# Nanobody design against ribosomal protein bL21

The target was bL21, a protein of the large subunit of the bacterial ribosome. The site combined short β-strands with neighbouring loops, offering exposed backbone, hydrophobic side chains and several charges. Every structure and binding effect described here was computed, and none was measured.

Target sequence: MYAIIKTGGKQIKVEEGQTVYIEKLAAEAGETVTFEDVLFVGGDNVKVGNPTVEGATVTAKVEKQGRAKKITVFRYKPKKNVHKKQGHRQPYTKVTIEKINA

Starting nanobody (VHH), 126 residues: DVQLVESGGGLVQAGGSLRVSCAASGRTDSIDDMGWFRQAPGKEREFVAAIDFSRKILYYADSVKGRFTISRDSAKNTVYLQMNSLKPEDTAVYYCAALVTYSYRTVSHTKRWNYWGQGTQVTVSS

A model of the two together, with the target as the first chain:
């Protein structure tokens, strides 16, 4: 069984036990969160949202909060190393999917 | 400004259910999240539950997970806390909170929240 959830403006396919990286959540590591924006449930009993699957939720455990590493690019073109400017270090939350309630 | 008014508190027997409500008024279009905290006598105010309106994400403290449900009536700018299987340890003043300004802090951190209600008493008897 899998679900498609909408979070952070993206649709994400998730399965129980799966670890995913999503847009930062306001939760501490070890806490549990529930996603209500479930668009589709697949597997033996398919449920299609209109626009969401009513009553369906996905529960996940927060593993860690982090940010993508700043990317440093070294270039050997003429006489200097080129570093990417300090730019986007996208905040993320690593979660493990615990349960799809459909 | 945002004003928050809690209601629905009262006395209930252990194992029973109660629903508390929080009505938001004022500049409610600026509210990003709403949440519930509680404070028992002699204890610090603690996080209970929160809802992120735009992302439709629910947050629950471990002590209430599976027993309490936060929900929203978007037409009324009202959030609810449905409390089932109540225990004497759930006795507290329940406070509603609202977030309007981005914060690095997590939902469980009281300084995340910009506005607070006056609280409603919930008492769970044996």
């Amino acid at each position: 069984m899998y679900a498609i959830i909408k979070t952070g403006g993206k649709q994400i396919k998730v399965e129980e036990g799966q670890t995913v990286y999503i847009e930062k959540l306001a939760a501490e590591a070890g806490e549990t969160v529930t996603f209500e924006d479930v668009l589709f449930v697949g597997g033996d009993n398919v449920k299609v949202g209109n626009p969401t699957v009513e009553g369906a939720t996905v529960t996940a455990k927060v593993e860690k909060q982090g940010r993508a590493k700043k990317i440093t690019v070294f270039r050997y073109k003429p006489k200097k190393n080129v570093h990417k400017k300090q730019g986007h270090r996208q905040p993320y939350t690593k979660v493990t999917i615990e349960k799809i309630n459909a | 400004d945002v004003q928050l008014v809690e209601s629905g508190g009262g006395l209930v027997q252990a194992g029973g259910s109660l629903r508390v409500s929080c009505a938001a008024s004022g500049r409610t279009d600026s509210i990003d999240d709403m949440g519930w905290f509680r404070q028992a006598p002699g204890k610090e105010r603690e996080f209970v539950a929160a809802i992120d309106f735009s992302r439709k994400i629910l947050y629950y403290a471990d002590s209430v997970k599976g027993r309490f449900t936060i929900s929203r009536d978007s037409a009324k700018n009202t959030v609810y806390l449905q409390m089932n299987s109540l225990k004497p340890e759930d006795t507290a003043v329940y406070y509603c909170a609202a977030l309007v300004t981005y914060s690095y802090r997590t939902v469980s951190h009281t300084k995340r929240w910009n506005y607070w209600g006056q609280g409603t008493q919930v008492t769970v008897s044996s």

Numbering runs sequentially along each chain and follows no antibody scheme. All swaps were in the binder, and each candidate was compared with the parent sequence, meaning the best design up to that point.

In the starting model, binder CDR2 lay along a target strand, with Lys56 and Leu58 making backbone-to-backbone hydrogen bonds to target Glu36 and Thr34. Binder Arg55 hydrogen-bonded to target Thr7 and the backbone of Glu23 and Lys24, while binder Ile57 rested on target Phe35. Binder Tyr59 hydrogen-bonded to the backbone of target Ala26 and lay against Ala26, Ala27 and Val33. From CDR3, Thr106 and Val107 engaged the target's Ala26–Glu28 loop, and framework Lys65 reached target Thr32.

## CDR2 and the surface around target Thr7 and Glu23

R55G+I57V+L58N+Y59W sharply reduced predicted binding. The candidate could not be placed reliably on the target, so its contacts were unknown. Glycine removed the side chain that had reached target Glu23, valine shortened the one on Phe35, asparagine put a polar group beside Glu36, and tryptophan enlarged the ring against Ala26. Any of these could have contributed.

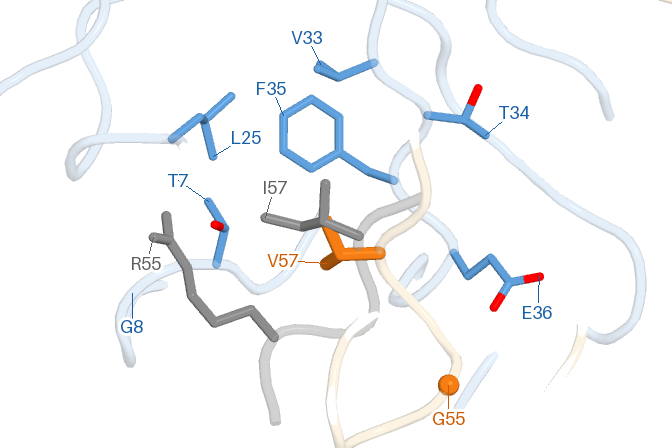
R55G and I57V are overlaid on the parent's pose near target Thr7, Leu25, Val33 and Phe35, with old side chains in gray, new ones in orange and target residues in blue. Each close-up shows one of several predicted models, with close polar atoms joined by dashes; only those that persist from model to model count as bonds in the text.

S54R+R55L+T101Q+Y104D improved predicted binding and became the parent sequence. Binder Ser54 had made no lasting contact, whereas Arg54 formed a salt bridge with target Glu23. Leu55 gave up arginine's hydrogen bonds to the backbone of Glu23 and Lys24, but still leaned on Glu23 and bonded to Thr7 through its own backbone. Neither Gln101 nor Asp104 held a steady contact in this model. Binder Ile57 gained target Leu25, while CDR3 lost a hydrogen bond to Glu28 and some packing on Ala26. Moving the positive charge over by one residue plausibly suited Glu23, although no single swap could be credited.

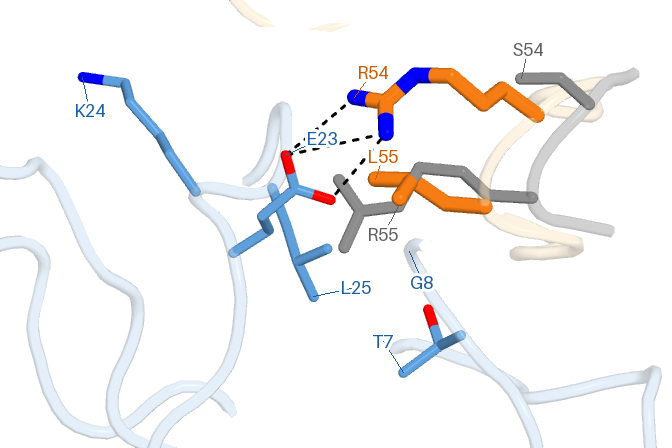
R55L and S54R are shown with target Thr7, Gly8, Glu23, Lys24 and Leu25.

With L55F, the nanobody was expected to be a much weaker binder. The ring lay against target Gly8 in place of leucine's contacts with Thr7 and Glu23, and binder Arg54 lost its salt bridge. Added packing of binder Lys65 on target Thr32 did not compensate. The rigid ring seemed to displace this end of CDR2.

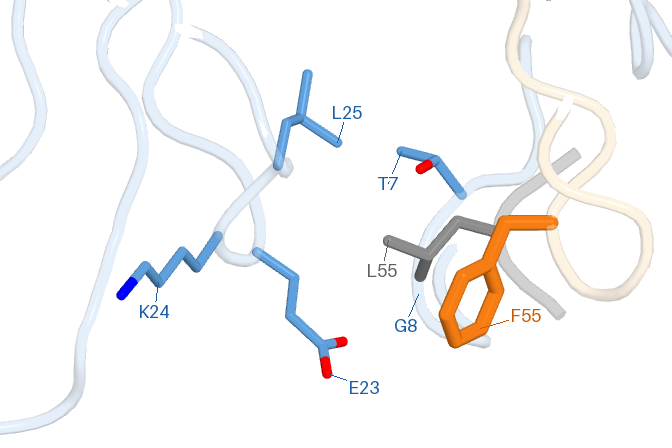
L55F is shown beside target Thr7, Gly8, Glu23 and Leu25.

L55Y was also computed to be strongly unfavorable. Tyrosine likewise settled on target Gly8, with the same losses and the same gain at Thr32. Its hydroxyl rescued nothing, which suggested that the ring's shape was the problem.

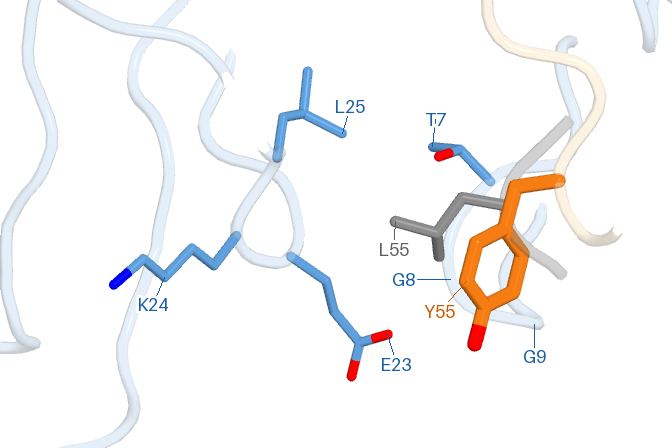
L55Y is shown with target Thr7, Gly8, Gly9 and Glu23.

## CDR3 and the target's Ala26 loop

T110L was computed to be favorable and was carried forward. Neither threonine nor leucine at this CDR3 position kept a steady contact with the target, so the contacts did not explain the gain. An effect on the loop's own conformation was one possibility.

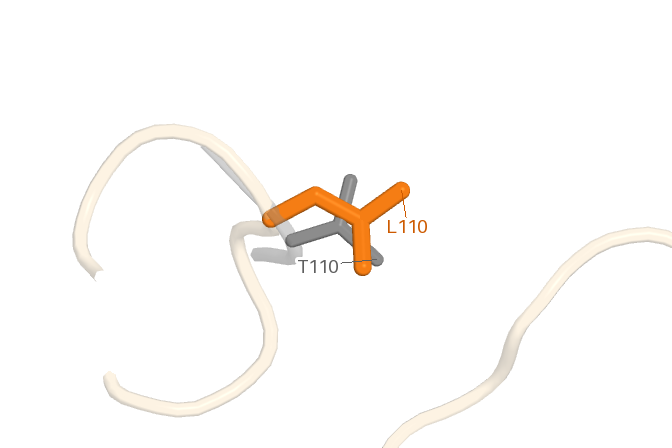
T110L is shown with no target residue close enough to be drawn.

Predicted binding fell steeply with R105S. Both side chains only grazed target Ala26, but the candidate lost a salt bridge between binder Asp104 and target Lys24, which the parent's model now showed. Arg105 may have helped hold its neighbour in position.

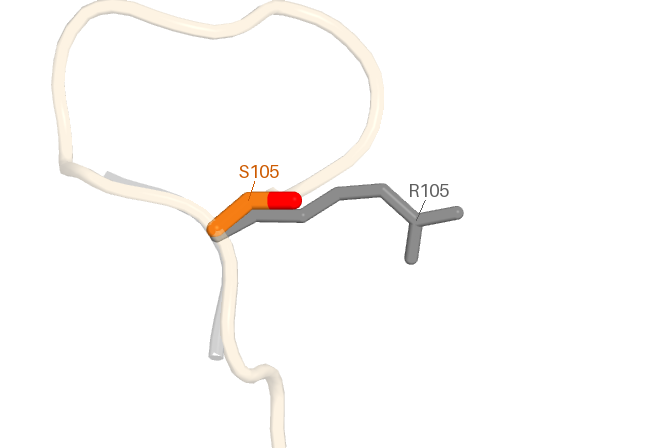
R105S is shown without target residues, as none lay near enough.

Y59K, in CDR2, gave what was expected to be a far weaker binder, with no dependable pose. Tyrosine had covered target Ala26, Ala27 and Val33 while hydrogen-bonding to the Ala26 backbone. Lysine can also donate a hydrogen bond, but its flexible, charged chain was probably a poor substitute for a flat ring on this nonpolar patch.

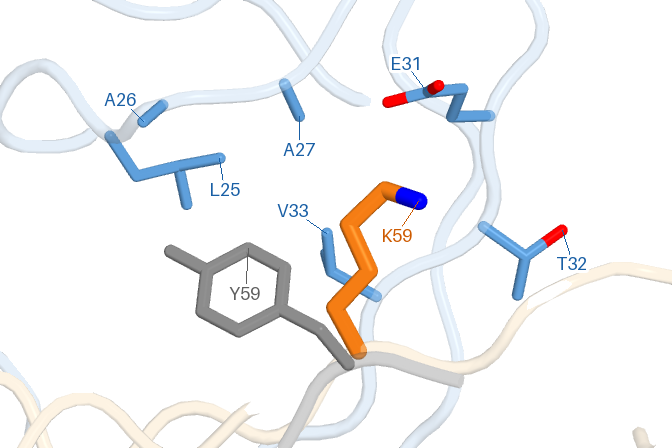
Y59K is shown among target Leu25, Ala26, Ala27 and Val33.

Q101W greatly reduced predicted binding. Neither residue engaged the target consistently, and the contacts offered no explanation. The bulky indole may have disturbed the shape of CDR3.

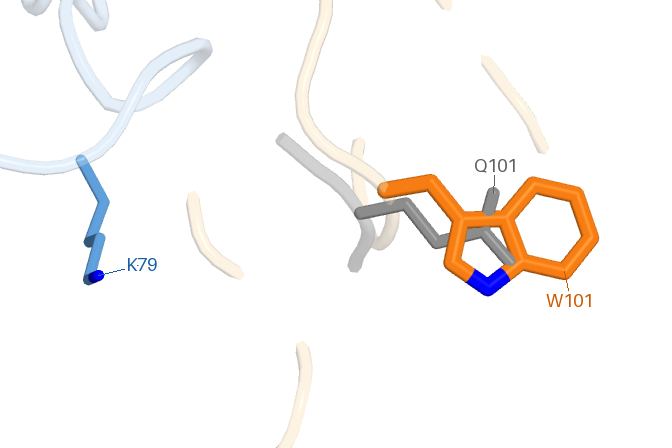
Q101W is shown with target Lys79.

## Along the target strand from Val33 to Asp37

L55P was computed to be highly unfavorable and left the binding pose uncertain. Leu55, just ahead of the paired stretch of CDR2, had used its backbone to hydrogen-bond with target Thr7. Proline lacks an amide hydrogen and restricts backbone angles, and either property could have upset that arrangement.

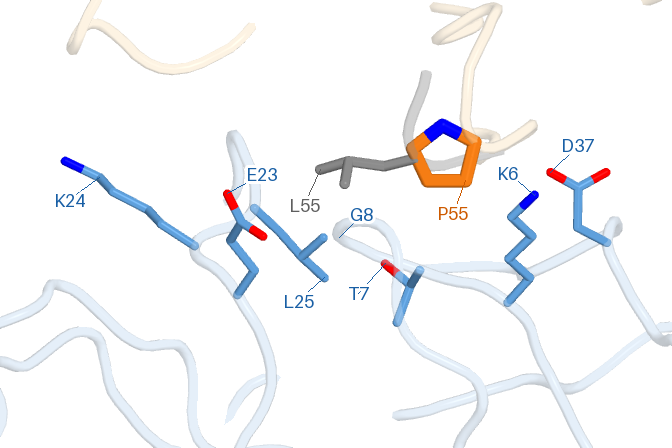
L55P is shown near target Lys6, Thr7, Gly8 and Glu23.

For I57D, predicted binding dropped heavily, and no well-defined complex emerged. Binder Ile57 had nestled against target Leu25, Val33 and Phe35. A carboxylate there would likely have to shed water without finding a compensating partner.

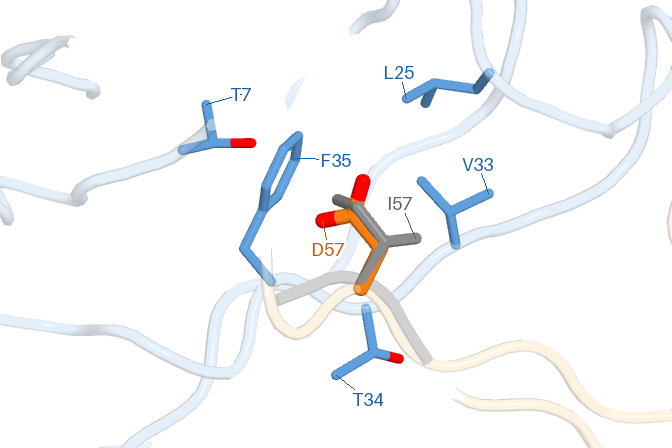
I57D is overlaid on the parent's pose with target Leu25, Val33 and Phe35.

L55F, now on the parent containing Leu110, was again expected to bind much more weakly. The ring moved onto target Gly8 as before. Both salt bridges disappeared, binder Arg54 to target Glu23 and binder Asp104 to target Lys24, along with the contact of Ile57 with Leu25. Extra packing by binder Lys65 and Val107 did not offset this.

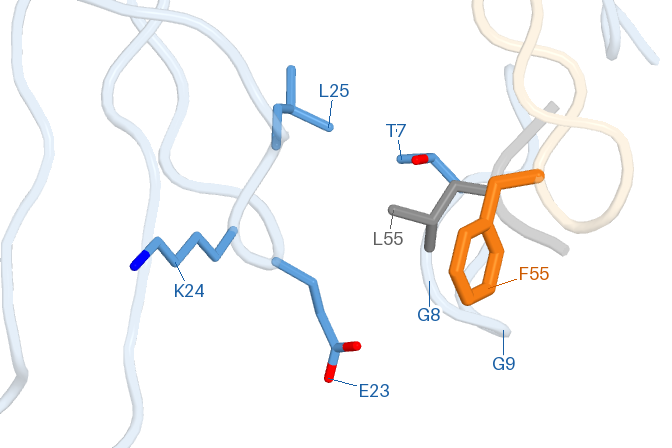
L55F is shown with target Thr7, Gly8, Gly9, Glu23 and Lys24.

L55M+L58M+V100L+R112I caused a large reduction in predicted binding, and its pose could not be established. The methionines replaced branched leucines, one against target Glu23 and the other against Thr34 and Glu36. In CDR3, Val100 had lacked a steady contact and Arg112 had only brushed target Ala26. Greater flexibility in CDR2 might have hurt, but the swaps could not be separated.

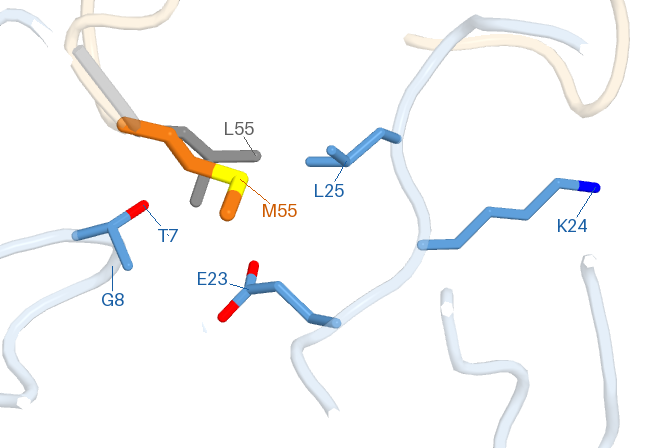
L55M is laid onto the parent's pose beside target Thr7, Glu23 and Lys24.

D32Y+I57V+Y102W+R112F left predicted binding essentially unchanged, and the parent sequence was retained. Binder Val57 kept target Val33 and Phe35 but no longer reached Leu25. Phe112 gained packing on target Ala26, the Asp104 salt bridge was lost, and Tyr32 in CDR1 and Trp102 in CDR3 made no stable contacts. Gains and losses may have cancelled, but valine at 57 appeared tolerable in this combination.

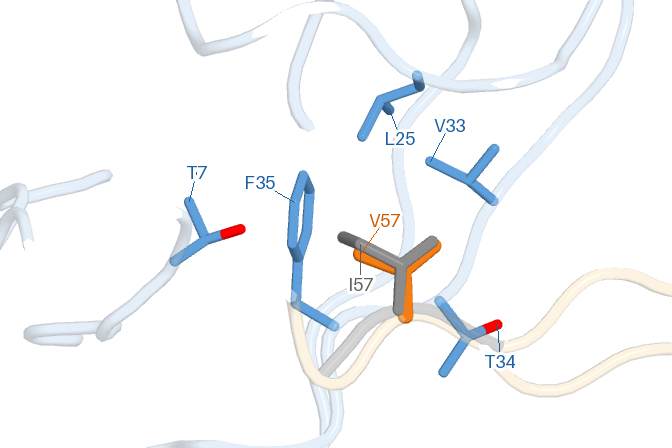
I57V is shown against target Leu25, Val33 and Phe35.

K56H was expected to make a stronger binder and became the new parent sequence. Histidine preserved lysine's backbone pairing with target Glu36 and its contact with Asp37, and added both packing and another hydrogen bond with Glu36. Although lysine might seem the natural partner for two acidic residues, it had formed no salt bridge there. The compact imidazole apparently fitted them more closely.

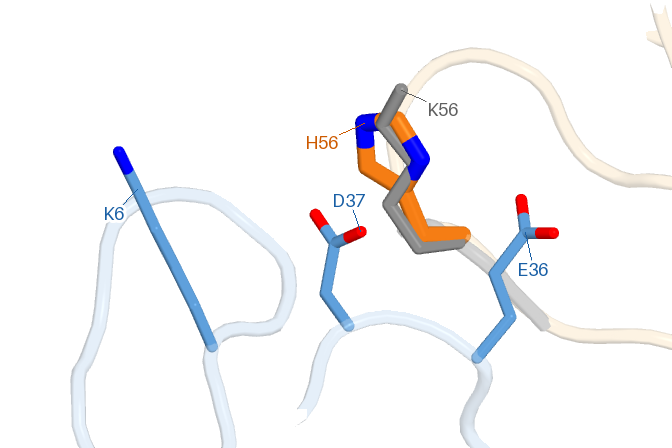
K56H is shown with target Lys6, Glu36 and Asp37.

## Both binder loops, around target Glu23 to Glu28

L55R+Y102E+R105D+L110E was computed to be very unfavorable, with no trustworthy placement on the target. It restored arginine beside target Glu23 and added acidic residues at CDR3 positions that had touched the target lightly or not steadily. Repulsion from the acidic site was plausible, but the candidate also gave up Arg105 and Leu110, each favored in an earlier single-swap comparison.

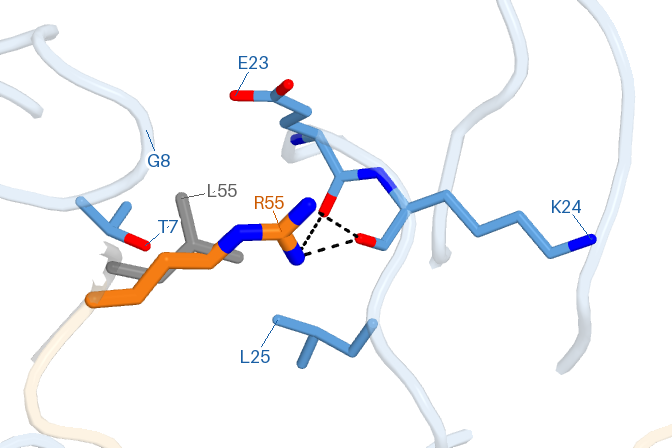
L55R is shown with target Thr7, Glu23, Lys24 and Leu25.

Predicted binding was much reduced by I51G+D104Y+T106G+R112Y, which also failed to settle into a clear pose. Tyr104 could not form aspartate's salt bridge with target Lys24, and Gly106 removed the side chain lying along Ala26, Ala27 and Glu28. Binder Ile51 and Arg112 had been marginal contacts. The glycines may also have loosened both loops, though no individual cause was isolated.

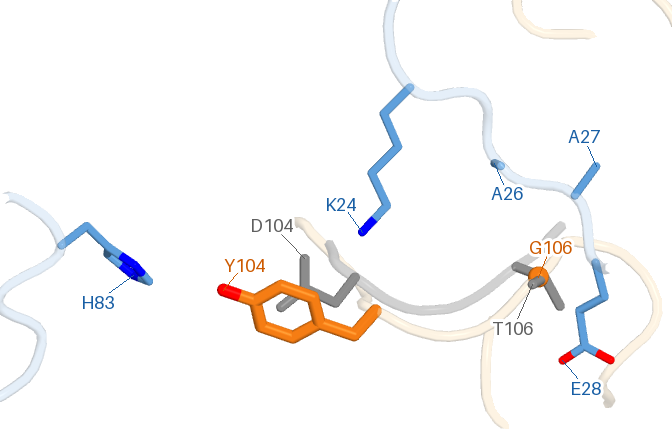
T106G and D104Y are shown near target Lys24, Ala26, Ala27 and Glu28.

L55R alone produced a far weaker predicted binder. Arginine made a salt bridge with target Glu23 and regained its hydrogen bonds to the backbone of Glu23 and Lys24. However, the backbone bond to Thr7 was gone, binder His56 lost its added hydrogen bond to Glu36, and Ile57 lost Leu25. Attractive local contacts seemed to come at the expense of how the rest of CDR2 sat, at least with Arg54 next door.

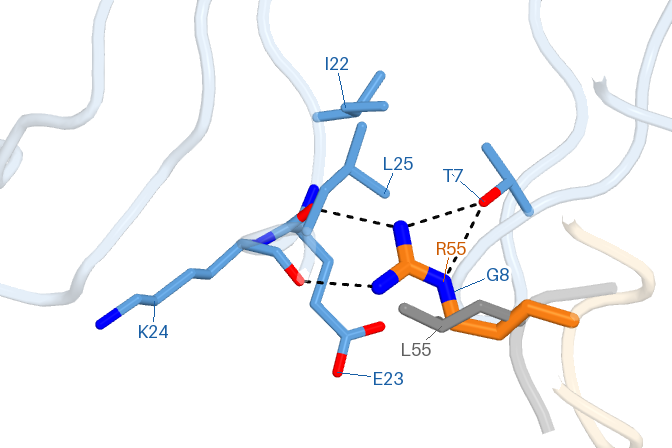
L55R is shown among target Thr7, Ile22, Glu23, Lys24 and Leu25.

H56F+I57V+Y59R+V107I was computed to be severely unfavorable, and its binding geometry remained unresolved. Phenylalanine lacked histidine's hydrogen-bonding groups for target Glu36, and valine shortened the side chain facing Leu25. Arginine replaced the ring on Ala26 and Val33, while isoleucine enlarged a residue whose backbone had paired with Ala26. Given the Y59K result, losing Tyr59 was a reasonable but unproven suspect.

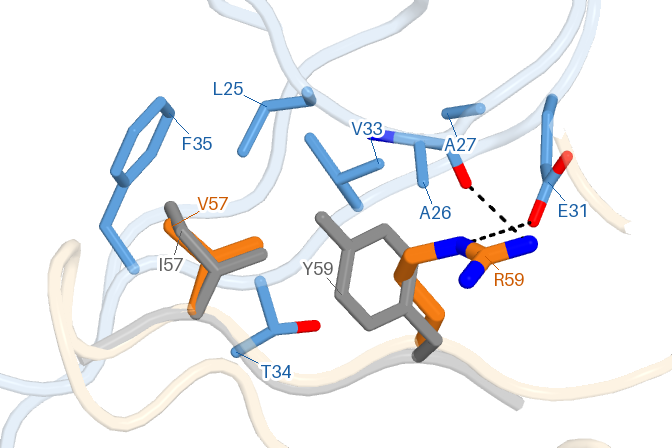
Y59R and I57V are shown with target Leu25, Ala26, Ala27, Val33 and Phe35.

## The whole interface

The best design overall was S54R+R55L+K56H+T101Q+Y104D+T110L relative to the start. Its predicted binding was greatly improved, and its interface was modelled with confidence.

Final sequence: DVQLVESGGGLVQAGGSLRVSCAASGRTDSIDDMGWFRQAPGKEREFVAAIDFRLHILYYADSVKGRFTISRDSAKNTVYLQMNSLKPEDTAVYYCAALVQYSDRTVSHLKRWNYWGQGTQVTVSS

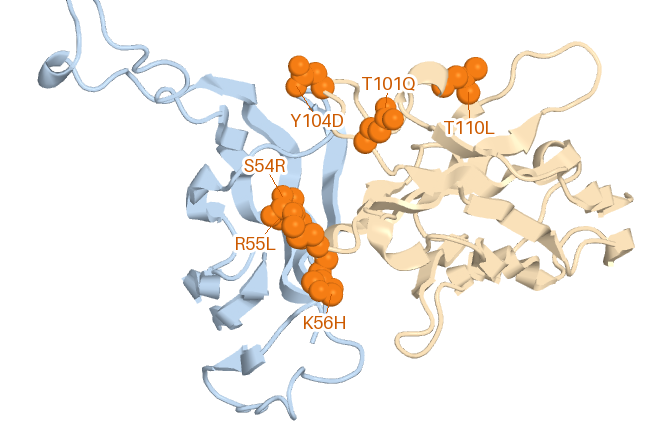
The final complex is shown with the target in pale blue, the binder in pale orange and the side chains that differ from the start as orange spheres.

The predictions favored a CDR2 that paired with the target backbone at Thr34 and Glu36 through binder positions 58 and 56. Around that pairing, they favored arginine at 54 for target Glu23, leucine at 55 beside Thr7, and histidine at 56 for Glu36 and Asp37. Position 57 suited a branched hydrophobic side chain against target Leu25, Val33 and Phe35, and position 59 suited tyrosine over Ala26, Ala27 and Val33.

In CDR3, the best model placed Asp104 against target Lys24, with Thr106 and Val107 along the Ala26 loop. Arg105 and Leu110 were also preferred despite little direct contact.

The predictions argued against aromatics, proline or arginine at binder position 55 in this background, charged replacements at 57 or 59, tryptophan at 101 and serine at 105. Above all, they favored side chains that added contacts while preserving those of their neighbours.